Researcher: The starting design is an antibody Fv against a DUF3606 domain-containing protein from Polaromonas.

Target: MQSNPPNFLPNVHAPSNEPININEPASVNYWLAALRCSELELRMAVAEVGTGARDVGTELGRAV

Starting design: VH: EVQLVESGAEVVKPGASVKMSCKASGYTFKSYTMHWIKQTPGQGLEWIGAIITGLDFASYTQKFKVKATLTSDKSSSTAYMQLSSLTSEDSAVYFCARMPVILSPKRNYWGQGTSVTVSS VL: DIVMTQSPASLTVSLGQRATISCRASKSPEDFGIDRLHWYQQRPGQPPKLLIYLASNLKSGVPARFNGSGSGTDFTLNIHPVEEEDAATYYCQHSGGEDFTFGSGTKLEIK

Predicted complex (target, then binder):
């Protein structure tokens, strides 16, 4: 039995997608699941490295 | 160079509120995370919470959710913490700090601390 | 809710010798292969200062005599050789997903 969702992808979503939008609940919910992080972690990472999903994933230790 | 300068010592009466400040300079970021930490001799360092400045998003430990309110003013690069309904248990030194998230290891800056003394 | 217990609570070490400080976490601070545990030094009258991040990485400007190690739930800060300026209280700290918890602290005195 596999626990959901933790990994939609082996890495953070492809870089050509839209930036993380912390003002939109749907974007926040998507990235919490995709990055397997807390809301605090997501918002802190965006504040420190910007809205690029690749950079945020790297900051949170998700990128390889 | 990054500096965090905190407001001066406070002596206050039980039941009152106090609001302290942490002015940041030397930052090049539009938003940043500011942490707040309580220090007492018997309990060491306790993390109160953090605010993401400019967004007014704040997160707190359960112990401090009612006690503390974190705010910020982007135009003055200043973060604030208000403590309400003060008791002797709130007498402490309070630090503002920027601490590492995970892979941003160079982000460690602490203010000098604000001493709060609650006395009758 | 991670609890970090440091031992010893205090120790006295001769100048030039080794100081060993332990931090035991109630559960692993590991997250995706990364130990989210850090070490801070607080000299009397000063704010804490980061020494070691992510268990074993020396922060820039910190002397090489400081060394962090460990995994799982057991982490160690070593100071060798101990110098007079190392008299301070040392804290481990977990950068968790919802909180940032400090260890109980270890006071180091130099004799």
């Amino acid at each position: 039995m596999q626990s959901n969702p933790p990994n939609f992808l082996p890495n953070v979503h492809a870089p050509s997608n839209e930036p993380i939008n912390i003002n939109e609940p749907a974007s926040v919910n998507y990235w919490l699941a995709a990055l397997r992080c807390s809301e605090l972690e997501l918002r802190m990472a965006v504040a420190e490295v910007g809205t690029g999903a690749r950079d945020v994933g790297t900051e949170l230790g998700r990128a390889v | 160079e990054v500096q965090l300068v905190e407001s001066g010592a406070e002596v206050v009466k039980p039941g009152a509120s106090v609001k302290m400040s942490c002015k940041a300079s030397g930052y090049t970021f539009k938003s940043y995370t500011m942490h707040w930490i309580k220090q007492t001799p018997g309990q060491g360092l306790e993390w109160i919470g953090a605010i993401i400045t400019g967004l007014d998003f704040a997160s707190y430990t359960q112990k401090f959710k009612v006690k503390a309110t974190l705010t910020s003013d982007k135009s003055s690069s200043t973060a604030y913490m208000q403590l309400s309904s003060l008791t002797s248990e709130d007498s402490a030194v309070y630090f503002c700090a920027r601490m590492p998230v995970i892979l941003s290891p160079k982000r460690n800056y602490w203010g000098q601390g604000t001493s709060v003394t609650v006395s009758s | 809710d991670i609890v970090m217990t440091q031992s010893p609570a205090s120790l006295t070490v001769s100048l030039g010798q080794r100081a060993t400080i332990s931090c035991r976490a109630s559960k692993s601070p590991e997250d995706f292969g990364i130990d989210r545990l850090h070490w801070y030094q607080q000299r009397p009258g000063q704010p804490p200062k980061l020494l070691i991040y992510l268990a074993s990485n020396l922060k820039s400007g910190v002397p090489a005599r400081f060394n962090g190690s460990g995994s799982g739930t057991d982490f160690t800060l070593n100071i060798h050789p101990v110098e007079e300026e190392d008299a301070a209280t040392y804290y481990c700290q977990h950068s968790g997903g919802e909180d940032f918890t400090f260890g109980s602290g270890t006071k180091l005195e130099i004799k």

How does it sit?

Modeller: All structures and binding effects here are predicted from modelled interfaces, not measured. Numbering is sequential along each chain; binder residues carry VH or VL, and unlabelled residues are the target's.

The Fv covers the helix running from E39 to E48. VH I52 and VH F57 lie against R43, while VH T33, VH V101 and VL F100 surround M44. VH R98 and VH R107 form salt bridges with E48, and CDR-H3 hydrogen-bonds to E59 on another helix. In CDR-L1, VL R36 pairs with E41 and VL D31 with R62. This design is our first template, the one each mutant is built on and compared with until a better one replaces it.

Researcher: Do VL F32L and VL R36Y together strengthen or weaken the complex?

Modeller: They are predicted to weaken it greatly. VL F32 rests against the target's R36 and R62, and leucine lacks its aromatic face, while tyrosine cannot replace the salt bridge to E41. The mutant has no reliable pose, so its contacts are unknown.

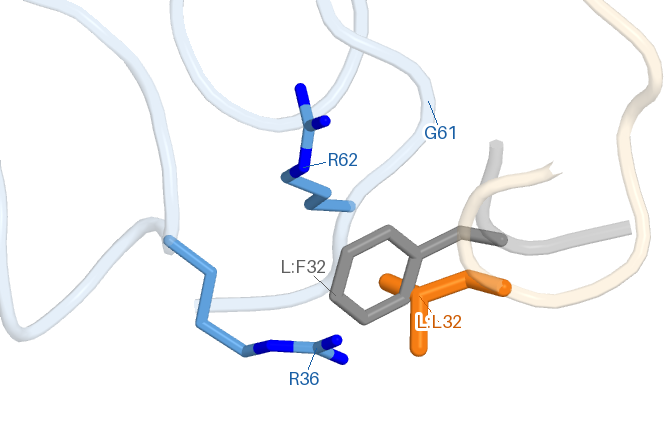
VL F32L beside target R36, G61 and R62, with the old side chain gray, the new one orange and target residues blue. These views use one predicted model apiece and draw its polar contacts as dashes; the text goes by what most predictions agree on, which may be fewer bonds.

Researcher: Are VH F57K and VH L103N harmful or helpful?

Modeller: Harmful, by prediction. The CDR-H2 ring covering E39, L40 and R43 becomes a lysine that keeps only R43, probably an unfavorable meeting of positive charges. VH N103 bonds to the T58 backbone, but VH 103 and VH 104 lose their backbone bonds to E59.

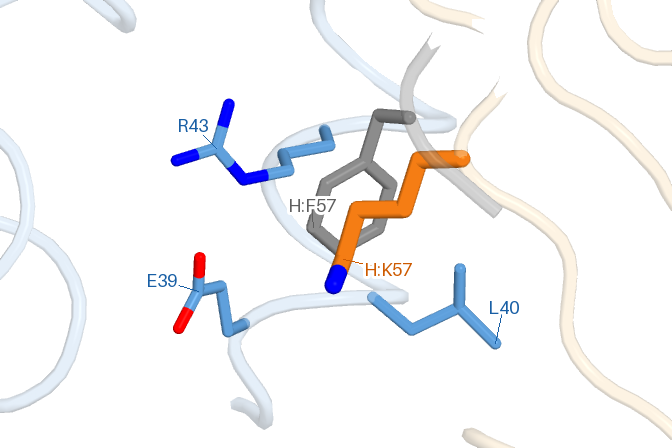
VH F57K with target E39, L40 and R43.

Researcher: With VH S104L and VL D31S, is binding tighter or looser?

Modeller: Far looser, in the model. VH S104's hydrogen bonds to E59 and VL D31's salt bridge to R62 vanish, and neither replacement keeps a steady contact. VH R107 also loses its salt bridge to E48. Some new CDR-H3 packing apparently fails to compensate.

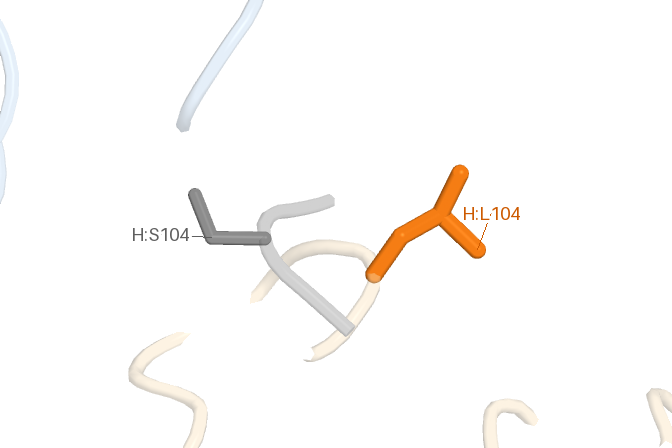
VH S104L, with the old binder laid onto the new pose and no target residue close enough to draw.

Researcher: Do VH L55F and VL G96S strengthen or weaken it?

Modeller: The prediction is a weaker complex. In CDR-H2, the phenylalanine keeps I22 and adds V46 and A47. VL 96, in CDR-L3, only grazes E41 either way. Nearby CDR-L3 residues gain contacts, while VH I102 loses its backbone bond to E59. These contacts don't clearly explain the decline.

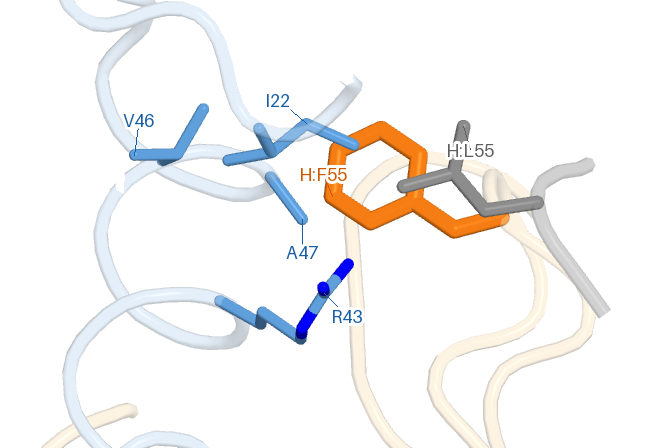
VH L55F among target I22, R43, V46 and A47.

Researcher: Do VH R107K and VL F100P harm or help?

Modeller: They are expected to harm it badly, and no dependable pose emerges. Lysine keeps the charge that pairs with E48 but has less reach, while proline removes a ring from M44 and constrains CDR-L3. Either could be responsible.

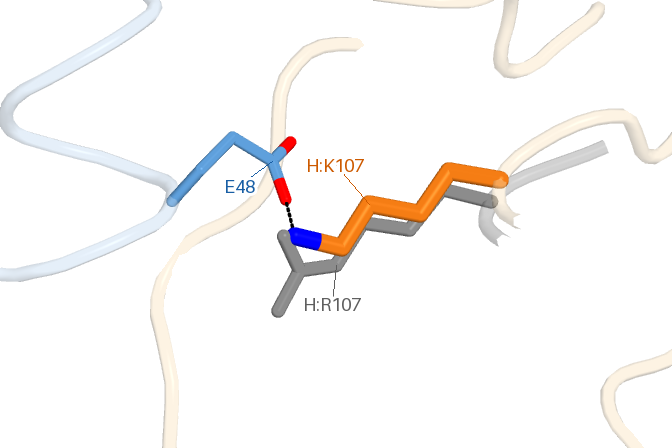
VH R107K near target E48.

Researcher: Is the mutant with VH V101G and VH R107F tighter or looser?

Modeller: Looser, as modelled. VH V101's packing on M44, E48 and E59 disappears, as does VH R107's salt bridge, and neither new residue holds the target steadily. VH 102 through VH 104 also lose their backbone bonds to E59, suggesting a less settled CDR-H3.

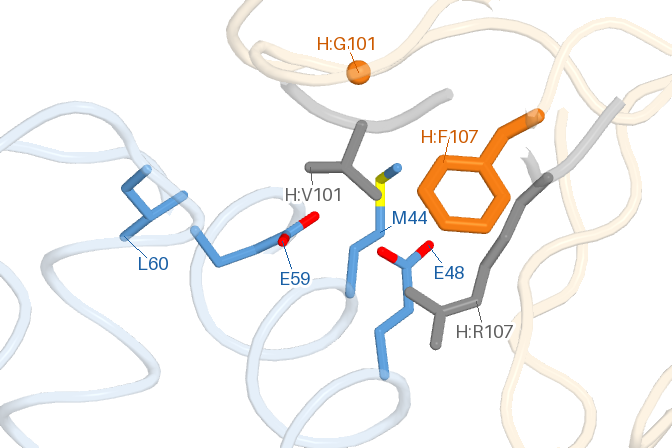
VH V101G and VH R107F with target M44, E48, E59 and L60.

Researcher: Is the complex stronger or weaker with VH T33V and VL G96N?

Modeller: Predicted weaker. The CDR-H1 valine retains threonine's contacts and adds packing on E48, but VH F57 leaves E39 and VH L103 loses its bond to E59. VL N96 still only skims E41. Both mutants replacing VL G96 decline, so glycine may suit that loop, though neither isolates it.

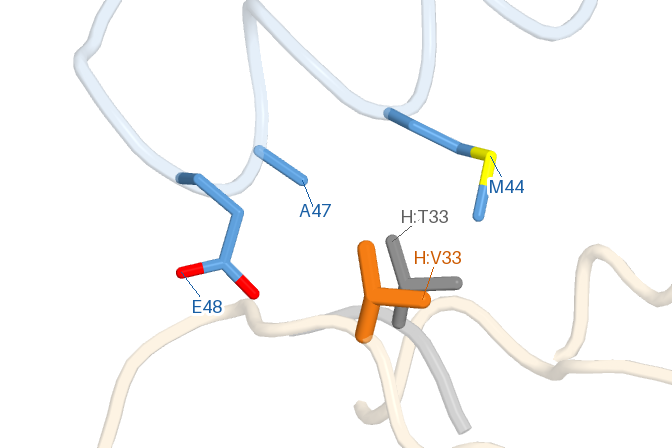
VH T33V beside target M44, A47 and E48.

Researcher: Are VL F32H and VL F100I harmful or helpful?

Modeller: Very harmful, the model suggests. Histidine stays against the target's R36 and R62, even adding a hydrogen bond to the former. Isoleucine loses steady contact with M44. That makes the missing VL F100 ring the likelier cause, though unproven.

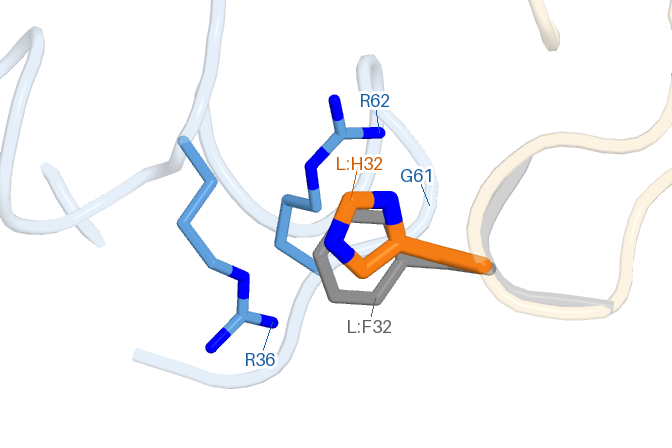
VL F32H with target R36, G61 and R62.

Researcher: Do VH R107F and VL E98I tighten or loosen binding?

Modeller: They loosen it, by prediction. An uncharged ring that hardly reaches E48 replaces a salt bridge. VL 98 is peripheral, going from brushing S38 and L40 to brushing only S38, so the lost VH R107 contact seems the more plausible cost.

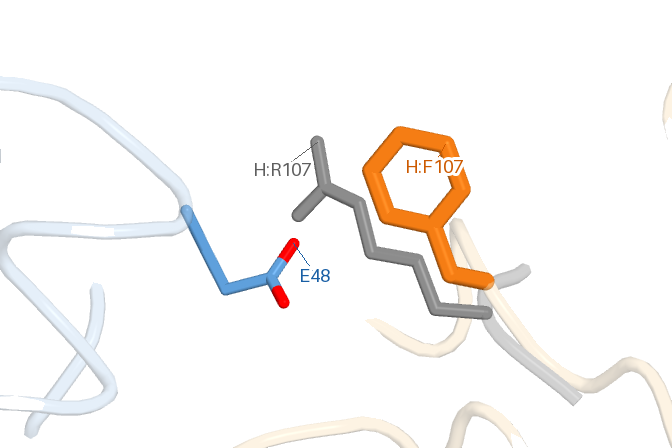
VH R107F near target E48.

Researcher: Do VH L103R and VL D31V strengthen or weaken the complex?

Modeller: The modelled complex is much weaker. Arginine lies along T58 and E59 without forming a salt bridge, and the CDR-H3 backbone bonds to E59 go. Valine gives up the pairing with R62. Both mutants lacking VL D31 fall sharply, hinting that its charge matters.

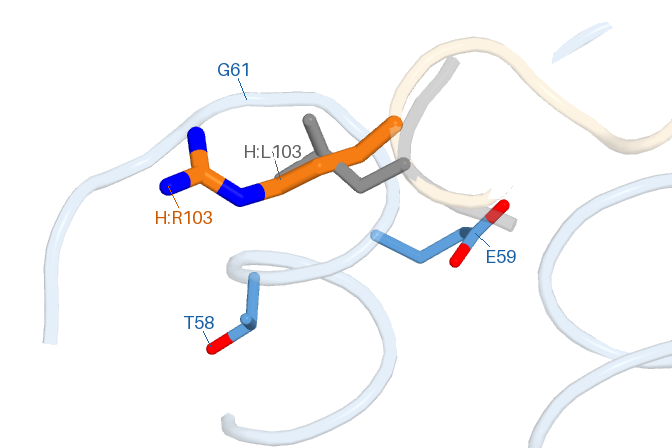
VH L103R with target T58, E59 and G61.

Researcher: Are VH I52V and VH I102V harmful or helpful?

Modeller: Helpful, according to the prediction, and this becomes the template. Each valine is one carbon smaller yet keeps its packing, VH V52 on R43 and M44, VH V102 on L60. VH S31 gains a backbone-to-backbone bond with E48, VH Y32 meets E48, and VH L55 reaches R43.

The trimming may let the Fv settle more snugly. CDR-H3's backbone bonds to E59 and VH R98's salt bridge are lost, so those appear dispensable here.

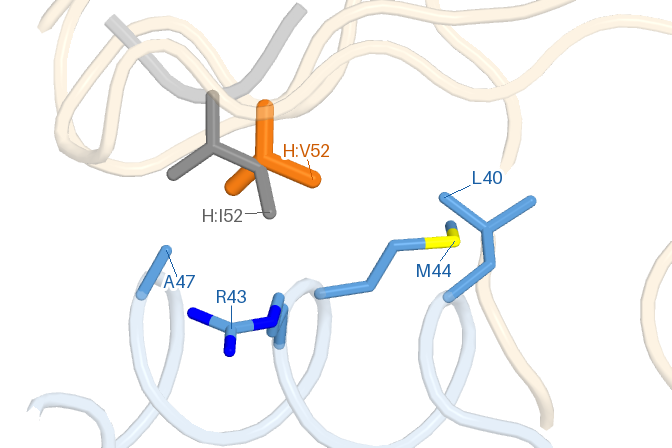
VH I52V among target L40, R43, M44 and A47.

Researcher: With VH Y32K and VH L55K, is binding tighter or looser than the new template's?

Modeller: Neither; predicted binding is about the same, so the template stays. VH K32 trades packing on E48 for a bond to the A47 backbone. VH K55 leaves I22 and R43, just grazing N23. VH S31 loses its E48 bond, but VH R98's salt bridge and VH V102's bond to E59 return, perhaps balancing the losses.

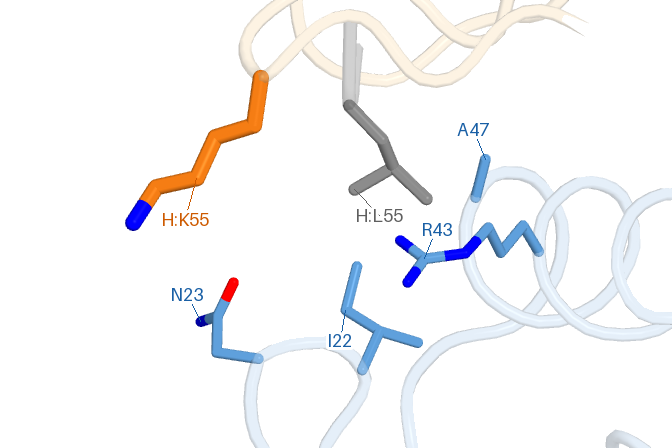
VH L55K with target I22, N23, R43 and A47.

Researcher: Do VH V102N and VL R36E strengthen or weaken it?

Modeller: They weaken it, in the model. Asparagine stays on L60 and adds a bond to its backbone. At VL 36, the reversal removes a positive charge near R62 but turns the E41 salt bridge into two neighboring acids, whose repulsion probably costs more.

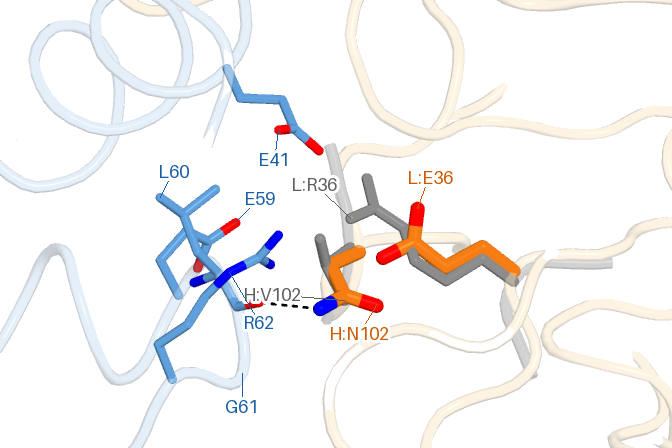
VH V102N and VL R36E with target E41, E59, L60, G61 and R62.

Researcher: Do VL F32Q and VL I34Q harm or help?

Modeller: They are predicted to harm. VL Q32 keeps R62 but loses the target's R36, and VL Q34 drops a faint contact with G61. Flexible amides may cover this CDR-L1 site less well than the nonpolar pair does.

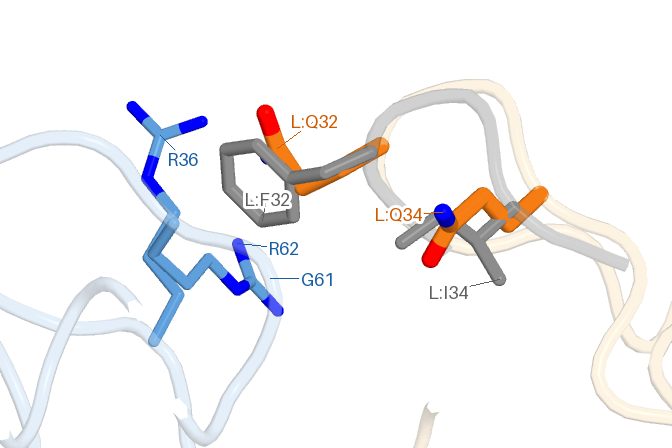
VL F32Q and VL I34Q beside target R36, G61 and R62.

Researcher: Is the mutant with VL F32W and VL G97P tighter or looser?

Modeller: Looser is the prediction. Tryptophan keeps both target arginines and adds F8. Proline keeps the backbone bond to S38 but loses one that VL G97 makes to E41 in this template, perhaps because it has no backbone NH. VL E98 also slips off S38. Tryptophan's own effect remains unclear.

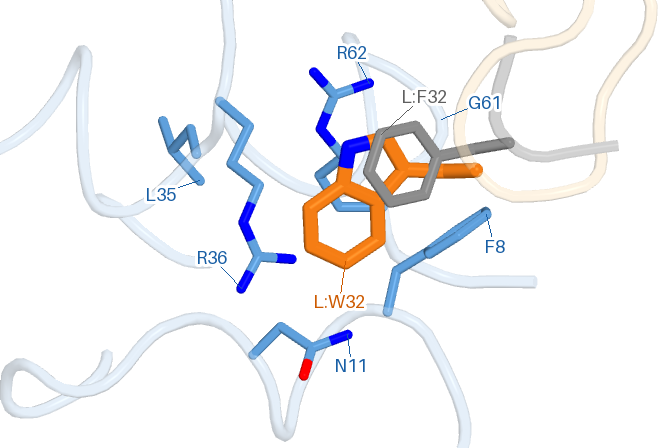
VL F32W among target F8, N11, L35, R36, G61 and R62.

Researcher: Do VH S31K and VH L55F strengthen or weaken the complex?

Modeller: They are predicted to strengthen it, and both join the template. VH K31 keeps the backbone bond to E48 and adds packing there. VH F55 extends leucine's contacts with I22 and R43 to V46 and A47, a largely nonpolar patch that plausibly suits a broad ring. VH L55F also appears in the weaker mutant with VL G96S, so its partner or the template seems to matter.

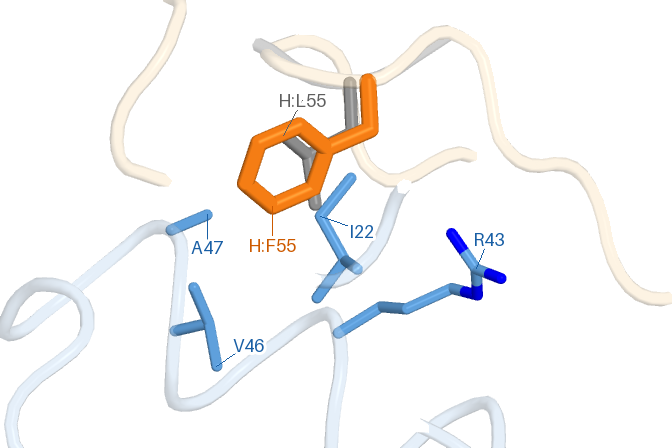
VH L55F with target I22, R43, V46 and A47.

Researcher: Are VL S95T and VL E98D harmful or helpful?

Modeller: Neither, as far as the prediction goes, so neither is kept. VL 95 has no steady target contact before or after. The shorter acid at VL 98 swaps packing on S38 for a hydrogen bond, apparently an even trade.

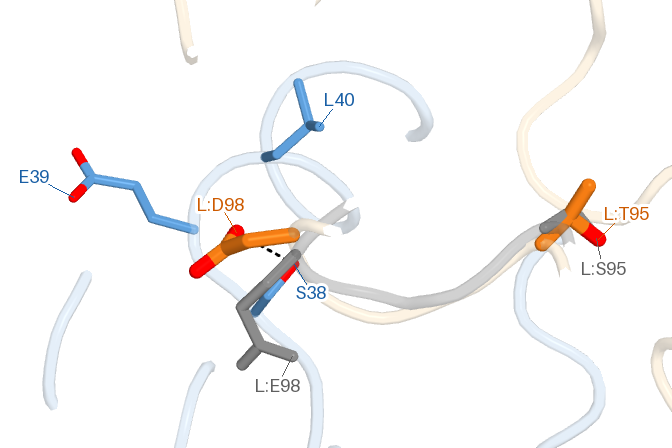
VL E98D and VL S95T near target S38, E39 and L40.

Researcher: Do VH T33Q and VH L103Y tighten or loosen binding?

Modeller: Computed binding is looser. Glutamine stays on M44, and tyrosine shifts from leucine's T58 and E59 to E59 and L60. VH K31 loses its backbone bond to E48 and VL F100 leaves M44, suggesting that the extra bulk disturbs the fit.

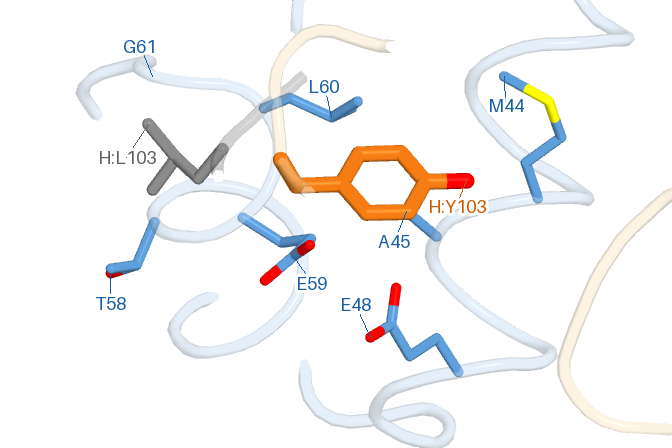
VH L103Y with target M44, A45, E48, T58, E59, L60 and G61.

Researcher: Which design is best overall?

Modeller: The template carrying VH S31K, I52V, L55F and I102V, with VL unchanged. It is predicted to bind far better than the start, with a confidently modelled interface.

Final design: VH: EVQLVESGAEVVKPGASVKMSCKASGYTFKKYTMHWIKQTPGQGLEWIGAIVTGFDFASYTQKFKVKATLTSDKSSSTAYMQLSSLTSEDSAVYFCARMPVVLSPKRNYWGQGTSVTVSS VL: DIVMTQSPASLTVSLGQRATISCRASKSPEDFGIDRLHWYQQRPGQPPKLLIYLASNLKSGVPARFNGSGSGTDFTLNIHPVEEEDAATYYCQHSGGEDFTFGSGTKLEIK

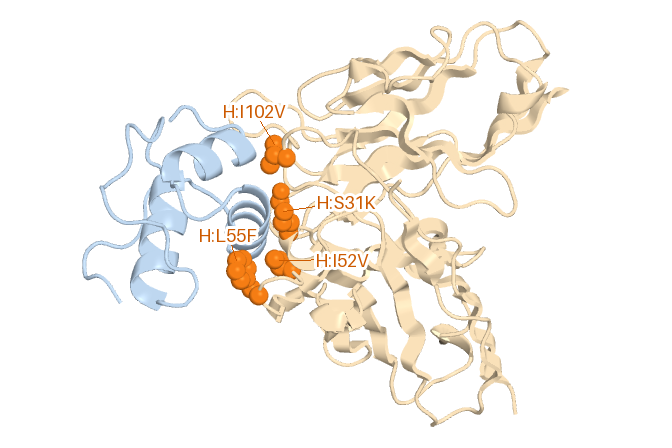
The whole final complex, with the target pale blue, the binder pale orange and side chains that differ from the start as orange spheres.

Researcher: What does this target want from a binder?

Modeller: The predictions favor close packing along the helix from E39 to E48, with polar contacts around it. Mutations come in pairs, so individual preferences are inferences.

They favor compact valines at VH 52 against R43 and M44, VH 101 against M44 and L60, and VH 102 against L60. Aromatic rings fit at VH 55 over I22, V46 and A47, VH 57 over L40 and R43, VL 100 on M44, and VL 32 against the target's R36 and R62. VL 31 needs an acid for R62 and VL 36 a base for E41, while VH K31 and VH Y32 hold E48.

They disfavor an acid facing E41, lysine at VH 57 beside R43, and stripping the rings from M44 or L40. Mutants replacing VH T33, VH L103, VL G96 or VL G97 also decline, as do those replacing VH R107, although its salt bridge is absent from the final interface. An extra hydrogen bond is no guarantee of better predicted binding, especially when packing or a charge pair is lost with it.